The binder covered a mostly helical face of a LuxR-family bacterial regulatory protein, along with a short strand and loop near the target's N-terminus. This surface mixed exposed hydrophobic side chains with charged ones.

Target sequence: MLKIKNDYFTLSVDLSSGRLTRKEKEIIRLLLAGYDAMTVSILTERSVKTVSTQKLSAYKKLGVKSDLTLFPVLIKRWGMQVSCHTQPLISGRPADAGSDLTHESGQ

The starting binder was a 124-residue nanobody: QVQLQESGGGLVQAGGSLRLSCAASGRTDSLYVIGWFRQAPGKEREFVATVRLDNGETVYADFVKGRFTLSRDNAKNMVYLQMNSLKPEDTAVYYCGALEKSRLRSGFGTLDYWGQGTQVTVSS

Modelled complex:
């Protein structure tokens, strides 16, 4: 289960059947968190070329044809769940109400 | 300029917990990302957990599997990593790192600021 959580929403999706490598999962996690390829390159300490190659490999396995369709494909084909929070806080995180393998108010 | 200082490392038995702290000082309002990274001997450094400061989005590396929690205290300019259910494989030097907002990258493949690191050792 891949999970991304912020002040505004929680994303949750099970990509295990896509057979992504560990490095491909890292890239997808960072892209869903809203990082661009340059920032992913910096955070993973891999070249932009390497990140692009690994991203495209992950996209092929997921059935994603472009960056713009990553979210729609994950929602439609992979059942990604999106939960919105009721108290957005730009500078801090509200206390999380617990472990979230589900689509509860995140909290 | 930003300065980062880690603390909270140490020796712990497998299954134990540690809480790492990162104190940020200087022009911290210029930061976009802050997070935790680790390097074991003979291995590449890898990200552990990051938070995007504009929206609070957190990302954990796959190996974390719910065992670690990143949190912030913005009033104190502190970032924490609560590490639970520690395994010998988690033994590494843990670094706090930060990336500045929107700027031209001139070929660097690493973060703008790093702390000195704090050793975490998990014995079996």
């Amino acid at each position: 289960m891949l999970k991304i959580k912020n002040d505004y929403f929680t994303l949750s999706v099970d990509l295990s059947s896509g057979r992504l490598t560990r490095k491909e999962k890292e890239i997808i996690r960072l892209l869903l968190a809203g990082y661009d390829a340059m920032t992913v390159s910096i955070l993973t300490e891999r070249s932009v070329k390497t990140v692009s190659t690994q991203k495209l490999s992950a996209y092929k396995k997921l059935g994603v044809k472009s960056d713009l369709t990553l979210f729609p494909v994950l929602i439609k084909r992979w059942g990604m769940q999106v939960s919105c929070h009721t108290q957005p806080l730009i500078s801090g995180r509200p206390a999380d109400a617990g472990s979230d393998l589900t689509h509860e108010s995140g909290q | 300029q930003v300065q980062l200082q880690e603390s909270g490392g140490g020796l712990v038995q497998a299954g134990g917990s540690l809480r790492l702290s990162c104190a940020a000082s200087g022009r911290t309002d210029s930061l976009y990302v802050i997070g935790w990274f680790r390097q074991a001997p003979g291995k590449e450094r890898e990200f552990v957990a990051t938070v995007r400061l504009d929206n609070g989005e957190t990302v954990y590396a796959d190996f974390v599997k719910g065992r670690f929690t990143l949190s912030r205290d913005n009033a104190k300019n502190m970032v924490y990593l609560q590490m639970n259910s520690l395994k010998p494989e988690d033994t590494a030097v843990y670094y706090c790192g930060a990336l500045e907002k929107s700027r031209l990258r001139s070929g660097f493949g690493t973060l703008d600021y790093w702390g000195q690191g704090t050793q975490v050792t998990v014995s079996s």

Residues are numbered sequentially along each chain, not by an antibody scheme. All structures and binding outcomes were computed, not measured.

## Step 1: Asp54 and Val59

With Asp54 to Arg and Val59 to Gly in CDR2, the predicted interface became much weaker. Binder Asp54 had no steady contact, whereas Val59 lay against target Ile4, Arg29 and Leu30. The variant could not be placed reliably. Removing the valine side chain may have emptied a hydrophobic niche, although the charge reversal could also have contributed.

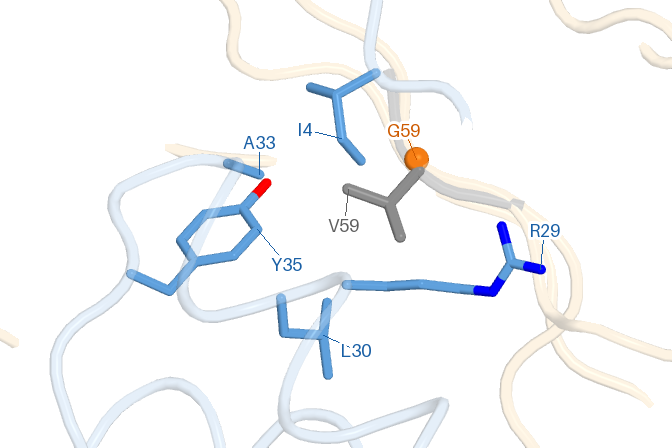
Val59 to Gly overlaid on the earlier pose near target Ile4, Arg29 and Leu30, with the old side chain gray, the new orange and target residues blue. Each close-up shows one of several predicted models, with close polar atoms joined by dashes; the discussion ignores those that don't recur across predictions.

## Step 2: Arg52

The model suggested that Arg52 to Ile, in CDR2, hindered recognition. The arginine had hydrogen-bonded to the backbone of target Ala33 and Gly34 while resting against Tyr35. No dependable pose emerged, plausibly because isoleucine's short, nonpolar side chain cannot supply those bonds.

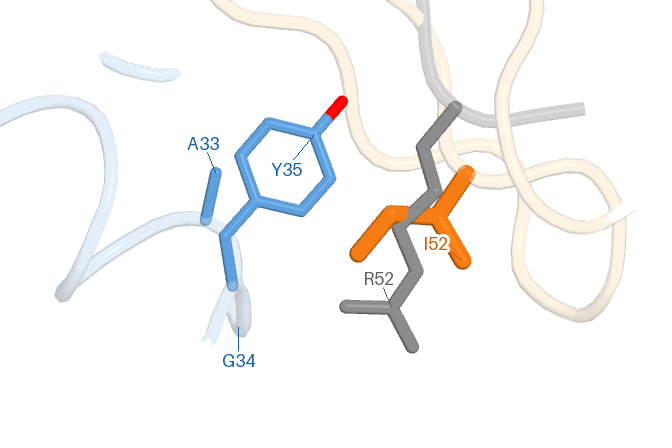
Arg52 to Ile beside target Ala33, Gly34 and Tyr35.

## Step 3: Arg52

In the Arg52 to Trp variant, predicted binding was far weaker than in the starting design, and the binder's placement was uncertain. Tryptophan offers a broad face and a hydrogen-bond donor, but its rigid ring probably could not follow arginine's path to the target backbone.

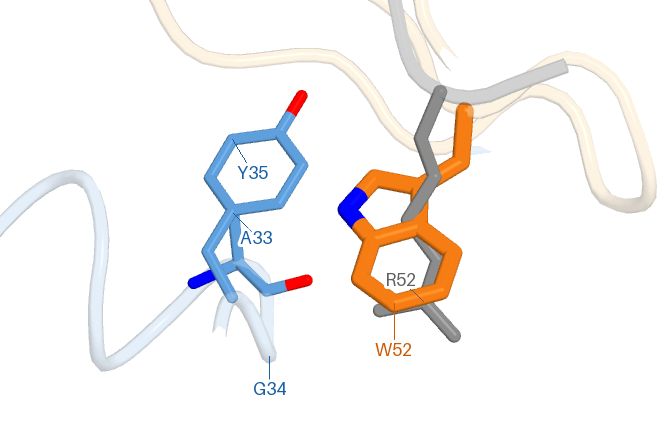
Arg52 to Trp beside target Ala33, Gly34 and Tyr35.

## Step 4: Val59 and Arg105

Under Val59 to Gln and Arg105 to Leu, the modelled interface weakened sharply. No trustworthy pose remained. Glutamine put a polar amide where valine had met target Ile4 and Leu30, a likely mismatch. In CDR3, Arg105 had leaned on target Met38 and Ile42, and its share of the loss was unresolved.

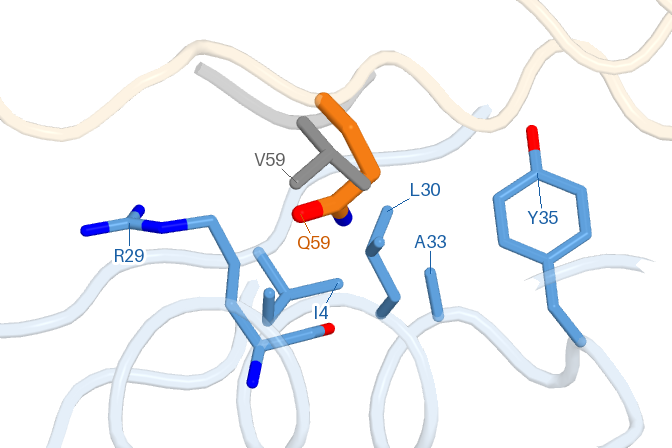
Val59 to Gln near target Ile4, Arg29 and Leu30.

## Step 5: Thr50 and Leu111

Thr50 to Tyr with Leu111 to Thr was predicted to hinder recognition severely. Thr50 in CDR2 had only grazed target Leu30, Tyr35 and Leu43, while Leu111 in CDR3 sat against Ile42. With no reliable pose, both crowding by tyrosine and poorer hydrophobic cover from threonine remained possible causes.

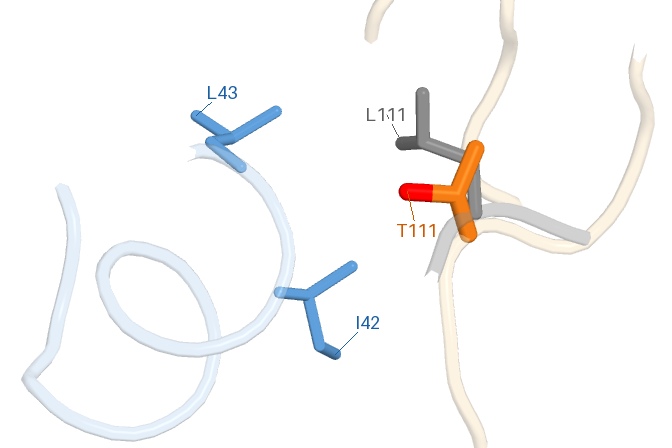
Leu111 to Thr overlaid on the earlier pose near target Ile42 and Leu43.

## Step 6: Val51 and Val59

With Val51 to Tyr and Val59 to His, computed binding was far weaker than in the best design so far. Val51 in CDR2 had merely brushed target Tyr35. The variant found no convincing position, perhaps because the rings fitted poorly in place of compact valines, including the one against target Ile4, Arg29 and Leu30.

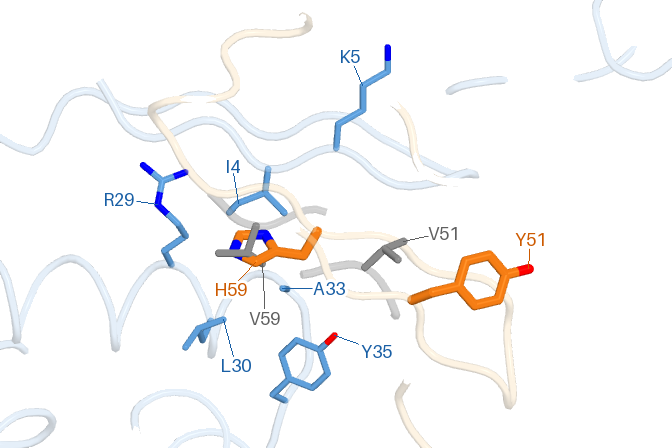
Val51 to Tyr and Val59 to His near target Ile4, Arg29, Leu30 and Tyr35.

## Step 7: Glu57 and Arg105

Under Glu57 to His and Arg105 to Asn, the predicted interface became weaker. In CDR2, histidine kept glutamate's hydrogen bond to target Asn6 and added one to the Ala33 backbone, but lost contact with Ile4. Asn105 no longer reached target Met38 or Ile42. The added bond evidently did not compensate for the pair's costs.

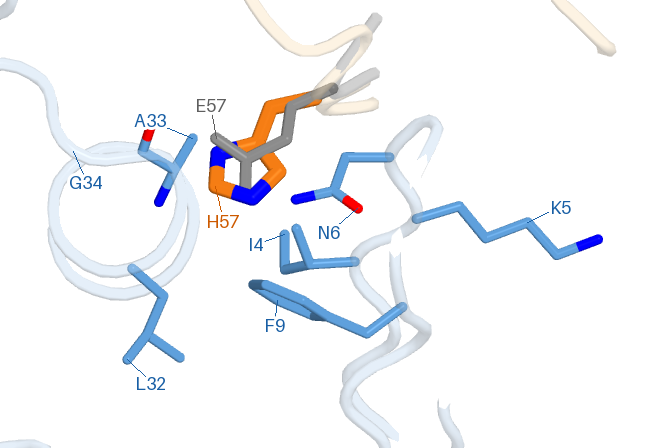
Glu57 to His near target Ile4, Asn6 and Ala33.

## Step 8: Tyr32 and Arg105

The model indicated that Tyr32 to Asp with Arg105 to Val hindered recognition. Tyr32 in CDR1 had rested on target Tyr35, and neither replacement held a steady contact. Elsewhere, binder Thr50 and Arg103 gained hydrogen bonds to target Tyr35 and Thr39, respectively, and Asp62 settled against Arg29. The lost packing may have outweighed these gains.

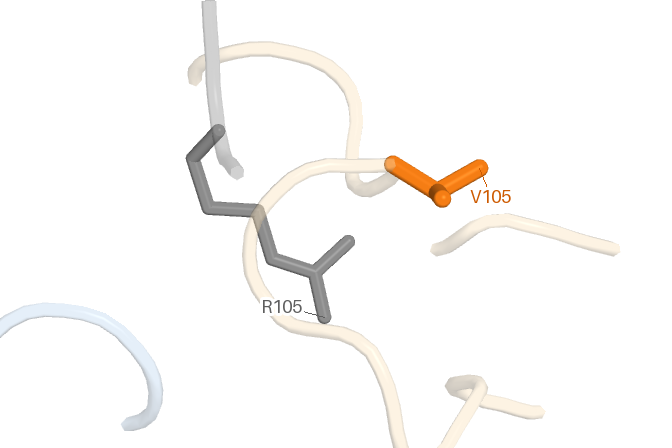
Arg105 to Val, with the old binder overlaid on the new pose and no target residue close enough to draw.

## Step 9: Asp54 and Leu99

In the variant carrying Asp54 to Asn and Leu99 to Phe, predicted binding was weaker than in the best design so far. Its pose was unresolved. Asp54 had no steady partner, but Leu99 in CDR3 touched target Ile42, so a poor fit of the larger ring was a plausible, untested explanation.

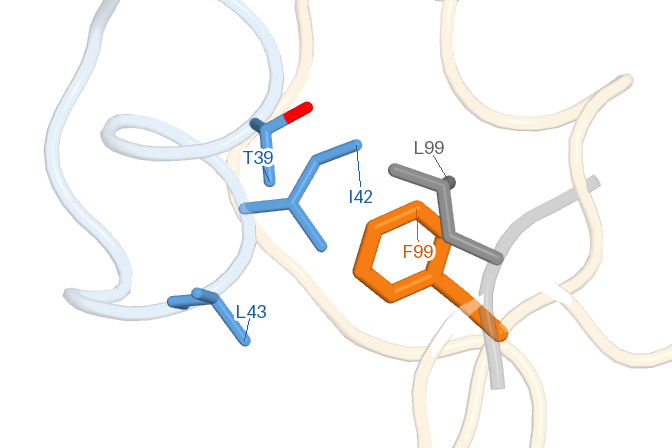
Leu99 to Phe near target Thr39, Ile42 and Leu43.

## Step 10: Arg52 and Leu111

Under Arg52 to Tyr and Leu111 to Lys, the computed interface became much weaker. The pair removed the arginine that bonded to the target backbone and put a charge where leucine had covered target Ile42. Either might explain why the model could not settle on a pose.

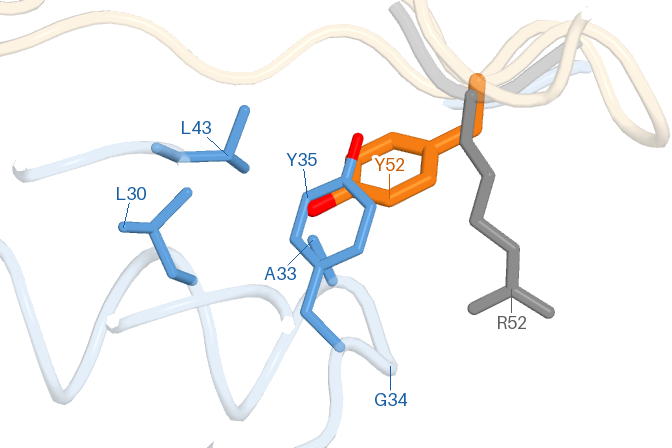
Arg52 to Tyr overlaid on the earlier pose near target Ala33, Gly34 and Tyr35.

## Step 11: Asn55

The model suggested that Asn55 to Asp, in CDR2, enhanced recognition. Aspartate kept the main-chain hydrogen bond with target Asp7 and added contact with Tyr8. The pose shifted, bringing binder Phe63 against target Arg22 and drawing Arg105 off Met38 and Ile42. The benefit may have come from this reseating, since a new negative charge near Asp7 offers no obvious advantage. The mutation was carried forward.

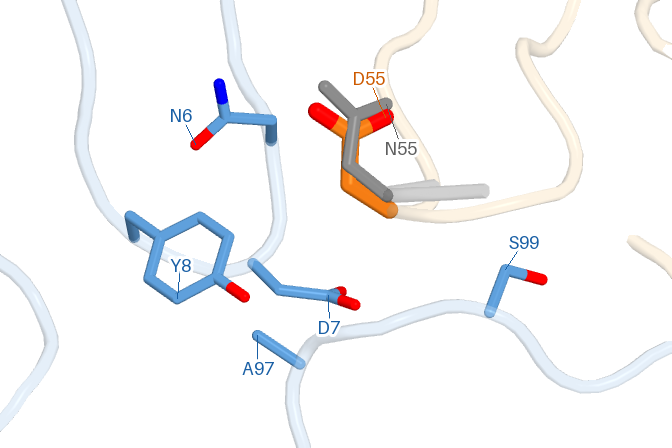
Asn55 to Asp near target Asn6, Asp7 and Tyr8, with the old binder overlaid on the new pose.

## Step 12: Leu31 and Tyr32

With Leu31 to Ile and Tyr32 to Lys in CDR1, predicted binding was weaker than in the Asp55 design. Position 31 had no lasting contact either way. Lys32 gave up the ring contact with target Tyr35 and only skimmed Thr39, a likely cost. Binder Arg105 regained target Ile42, while Phe63 left Arg22.

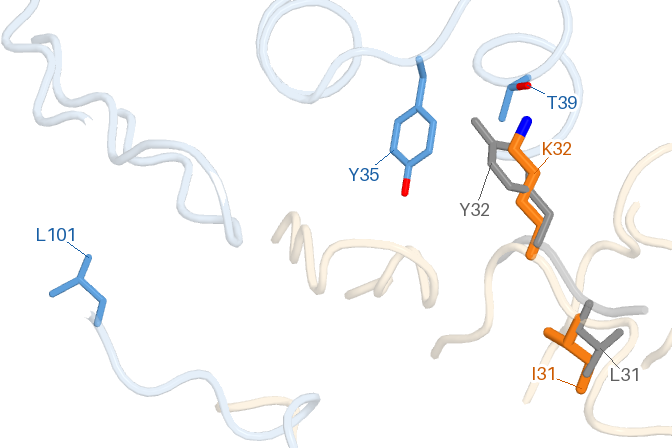
Leu31 to Ile and Tyr32 to Lys near target Tyr35 and Thr39.

## Step 13: Tyr32 and Arg103

Under Tyr32 to Lys and Arg103 to Val, the modelled interface weakened. Lysine now hydrogen-bonded to target Thr39, again without tyrosine's contact with Tyr35. In CDR3, Arg103 had formed a salt bridge with target Asp36 and a hydrogen bond to Thr39, both lost with valine. Either mutation could have contributed.

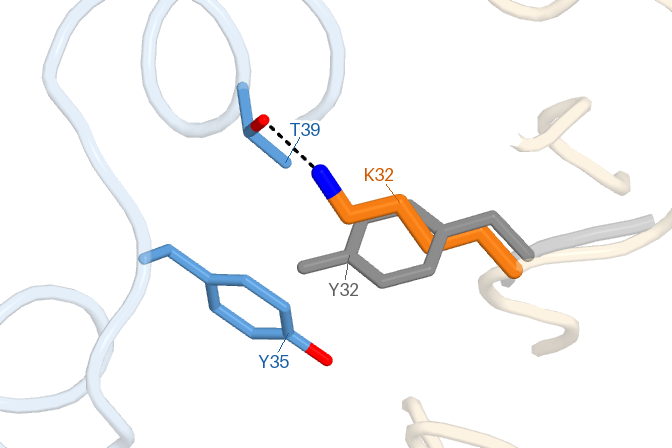
Tyr32 to Lys near target Tyr35 and Thr39.

## Step 14: Gly107 and Gly109

Gly107 to Ser with Gly109 to Arg, both in CDR3, was predicted to enhance recognition. Ser107 stayed clear of the target, and Arg109, like the glycine, only brushed Ser41, Ile42 and Glu45. However, binder Thr110 gained packing and a hydrogen bond with target Glu45, and Asp62 settled against Arg29. Replacing flexible glycines may have steadied the loop. Both mutations were kept.

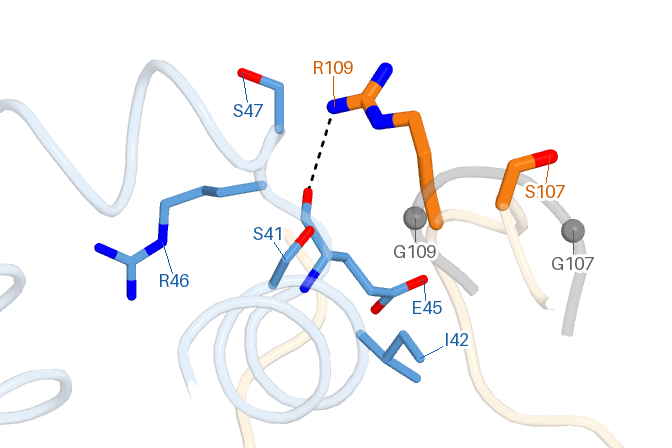
Gly107 to Ser and Gly109 to Arg near target Ser41, Ile42 and Glu45.

## Step 15: Ser106 and Arg109

With Ser106 to Ala and Arg109 to Pro in CDR3, predicted binding was about as strong as in the best design so far. Alanine lost serine's faint contact with target Ile42, while proline lay against Glu45 and Arg46. A positive charge at position 109 therefore seemed dispensable. Neither mutation was kept.

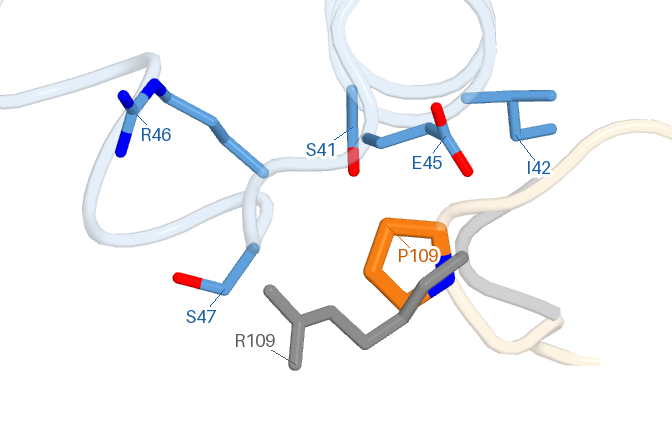
Arg109 to Pro near target Glu45 and Arg46.

## Step 16: Asp55 and Leu111

Under Asp55 to Leu and Leu111 to Tyr, the predicted interface became far weaker. Asp55 had bonded through its backbone to target Asp7, and Leu111 now covered both Ile42 and Leu43. No credible pose was found. Leucine may have disturbed the CDR2 turn, or tyrosine may have overfilled the hydrophobic site.

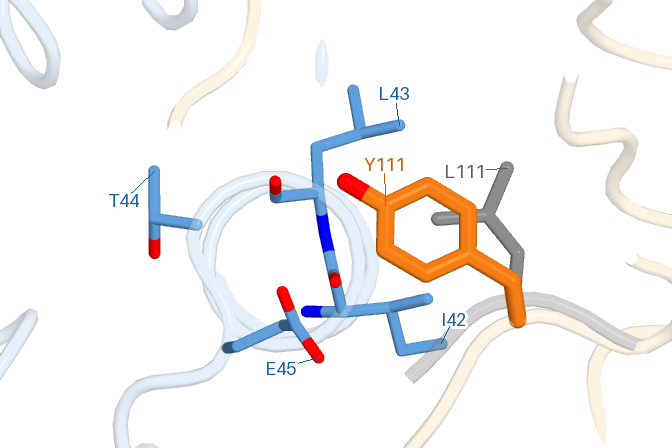
Leu111 to Tyr overlaid on the earlier pose near target Ile42 and Leu43.

## Step 17: Glu57 and Phe108

The model suggested that Glu57 to Ala with Phe108 to Tyr enhanced recognition. Alanine surrendered the hydrogen bond to target Asn6 and the packing against Ile4, Asn6 and Ala33, leaving only light contacts. In CDR3, Tyr108 grazed target Ser41 as well as Ile42, which phenylalanine had already brushed. These contacts did not explain the gain. Both mutations were carried forward.

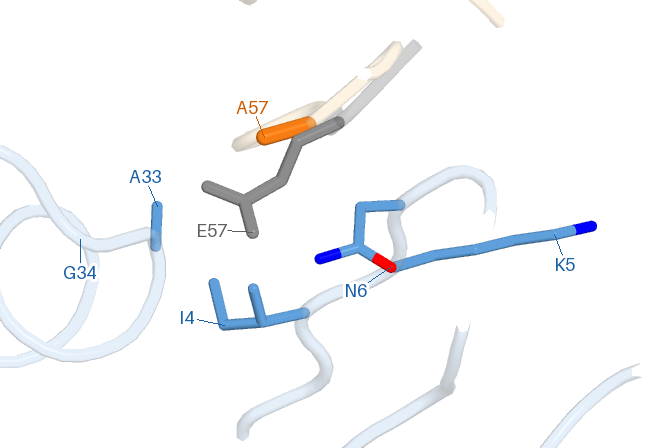
Glu57 to Ala near target Ile4, Asn6 and Ala33.

## Step 18: Asp29 and Ile34

In the variant with Asp29 to Ser and Ile34 to Met, computed binding roughly matched the best design so far. Neither CDR1 position engaged the target before or after, which probably explained the indifference. The pair was not retained.

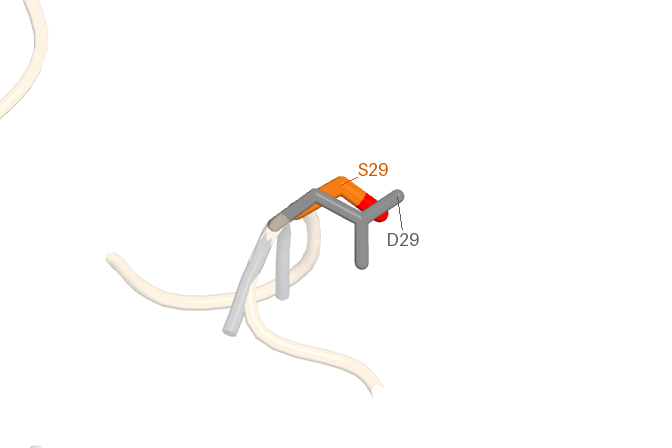
Asp29 to Ser, with no target residue close enough to draw.

## Step 19: Tyr32 and Arg52

Under Tyr32 to Met and Arg52 to Tyr, the predicted interface became weaker. Met32 left target Tyr35 and only grazed Thr39. Tyr52 lay against Tyr35 and made a backbone hydrogen bond with it, but arginine's bond to Ala33 was gone. New contacts from binder Thr50 to target Tyr35 and Leu43, and from Ala57 to Ala33, apparently could not compensate.

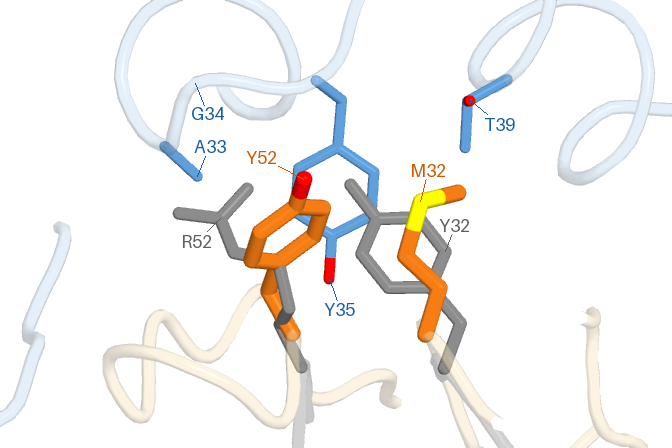
Tyr32 to Met and Arg52 to Tyr near target Ala33, Tyr35 and Thr39.

## The resulting design

The best design came from step 17 and combined Asn55 to Asp, Glu57 to Ala, Gly107 to Ser, Phe108 to Tyr and Gly109 to Arg. Its interface was modelled with confidence, and its predicted binding was far stronger than at the start.

Final sequence: QVQLQESGGGLVQAGGSLRLSCAASGRTDSLYVIGWFRQAPGKEREFVATVRLDDGATVYADFVKGRFTLSRDNAKNMVYLQMNSLKPEDTAVYYCGALEKSRLRSSYRTLDYWGQGTQVTVSS

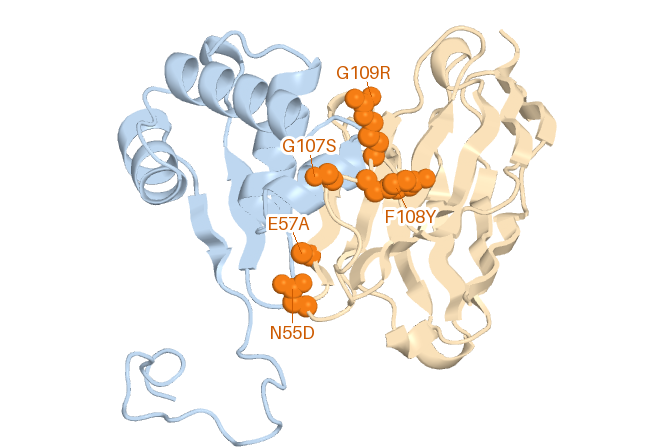
The final complex, with the target pale blue, the binder pale orange and side chains that differ from the start as orange spheres.

## What this target wants

The predictions favored Arg52, long and able to donate hydrogen bonds, at the target's Ala33 backbone, with Tyr32 and Val33 against target Tyr35. They favored compact, hydrophobic Val59 against target Ile4, Arg29 and Leu30, and aliphatic Leu99 and Leu111 over the patch formed by Ile42 and Leu43. Of these positions, only 52 was tested alone.

Binder Asp55 and Thr58 held target Asp7 and Lys5 through main-chain bonds, with aspartate preferred to asparagine at 55. The unmutated framework supplied aromatic contacts, Phe37 with target Leu43 and Phe47 with Glu26. It also supplied complementary charges: Arg45 to target Glu45, Glu46 to Arg22, and Asp62 to Lys25 and Arg29.

The model favored Ala57 with Tyr108, and Ser107 with Arg109, the latter pair alongside a Thr110 hydrogen bond to target Glu45. It argued against replacing Arg52 or Tyr32, putting glycine or polar residues at 59, introducing rings at 99 or 111, and making 111 polar or charged. Extra hydrogen bonds did not rescue variants that gave up the contact between binder Tyr32 and target Tyr35.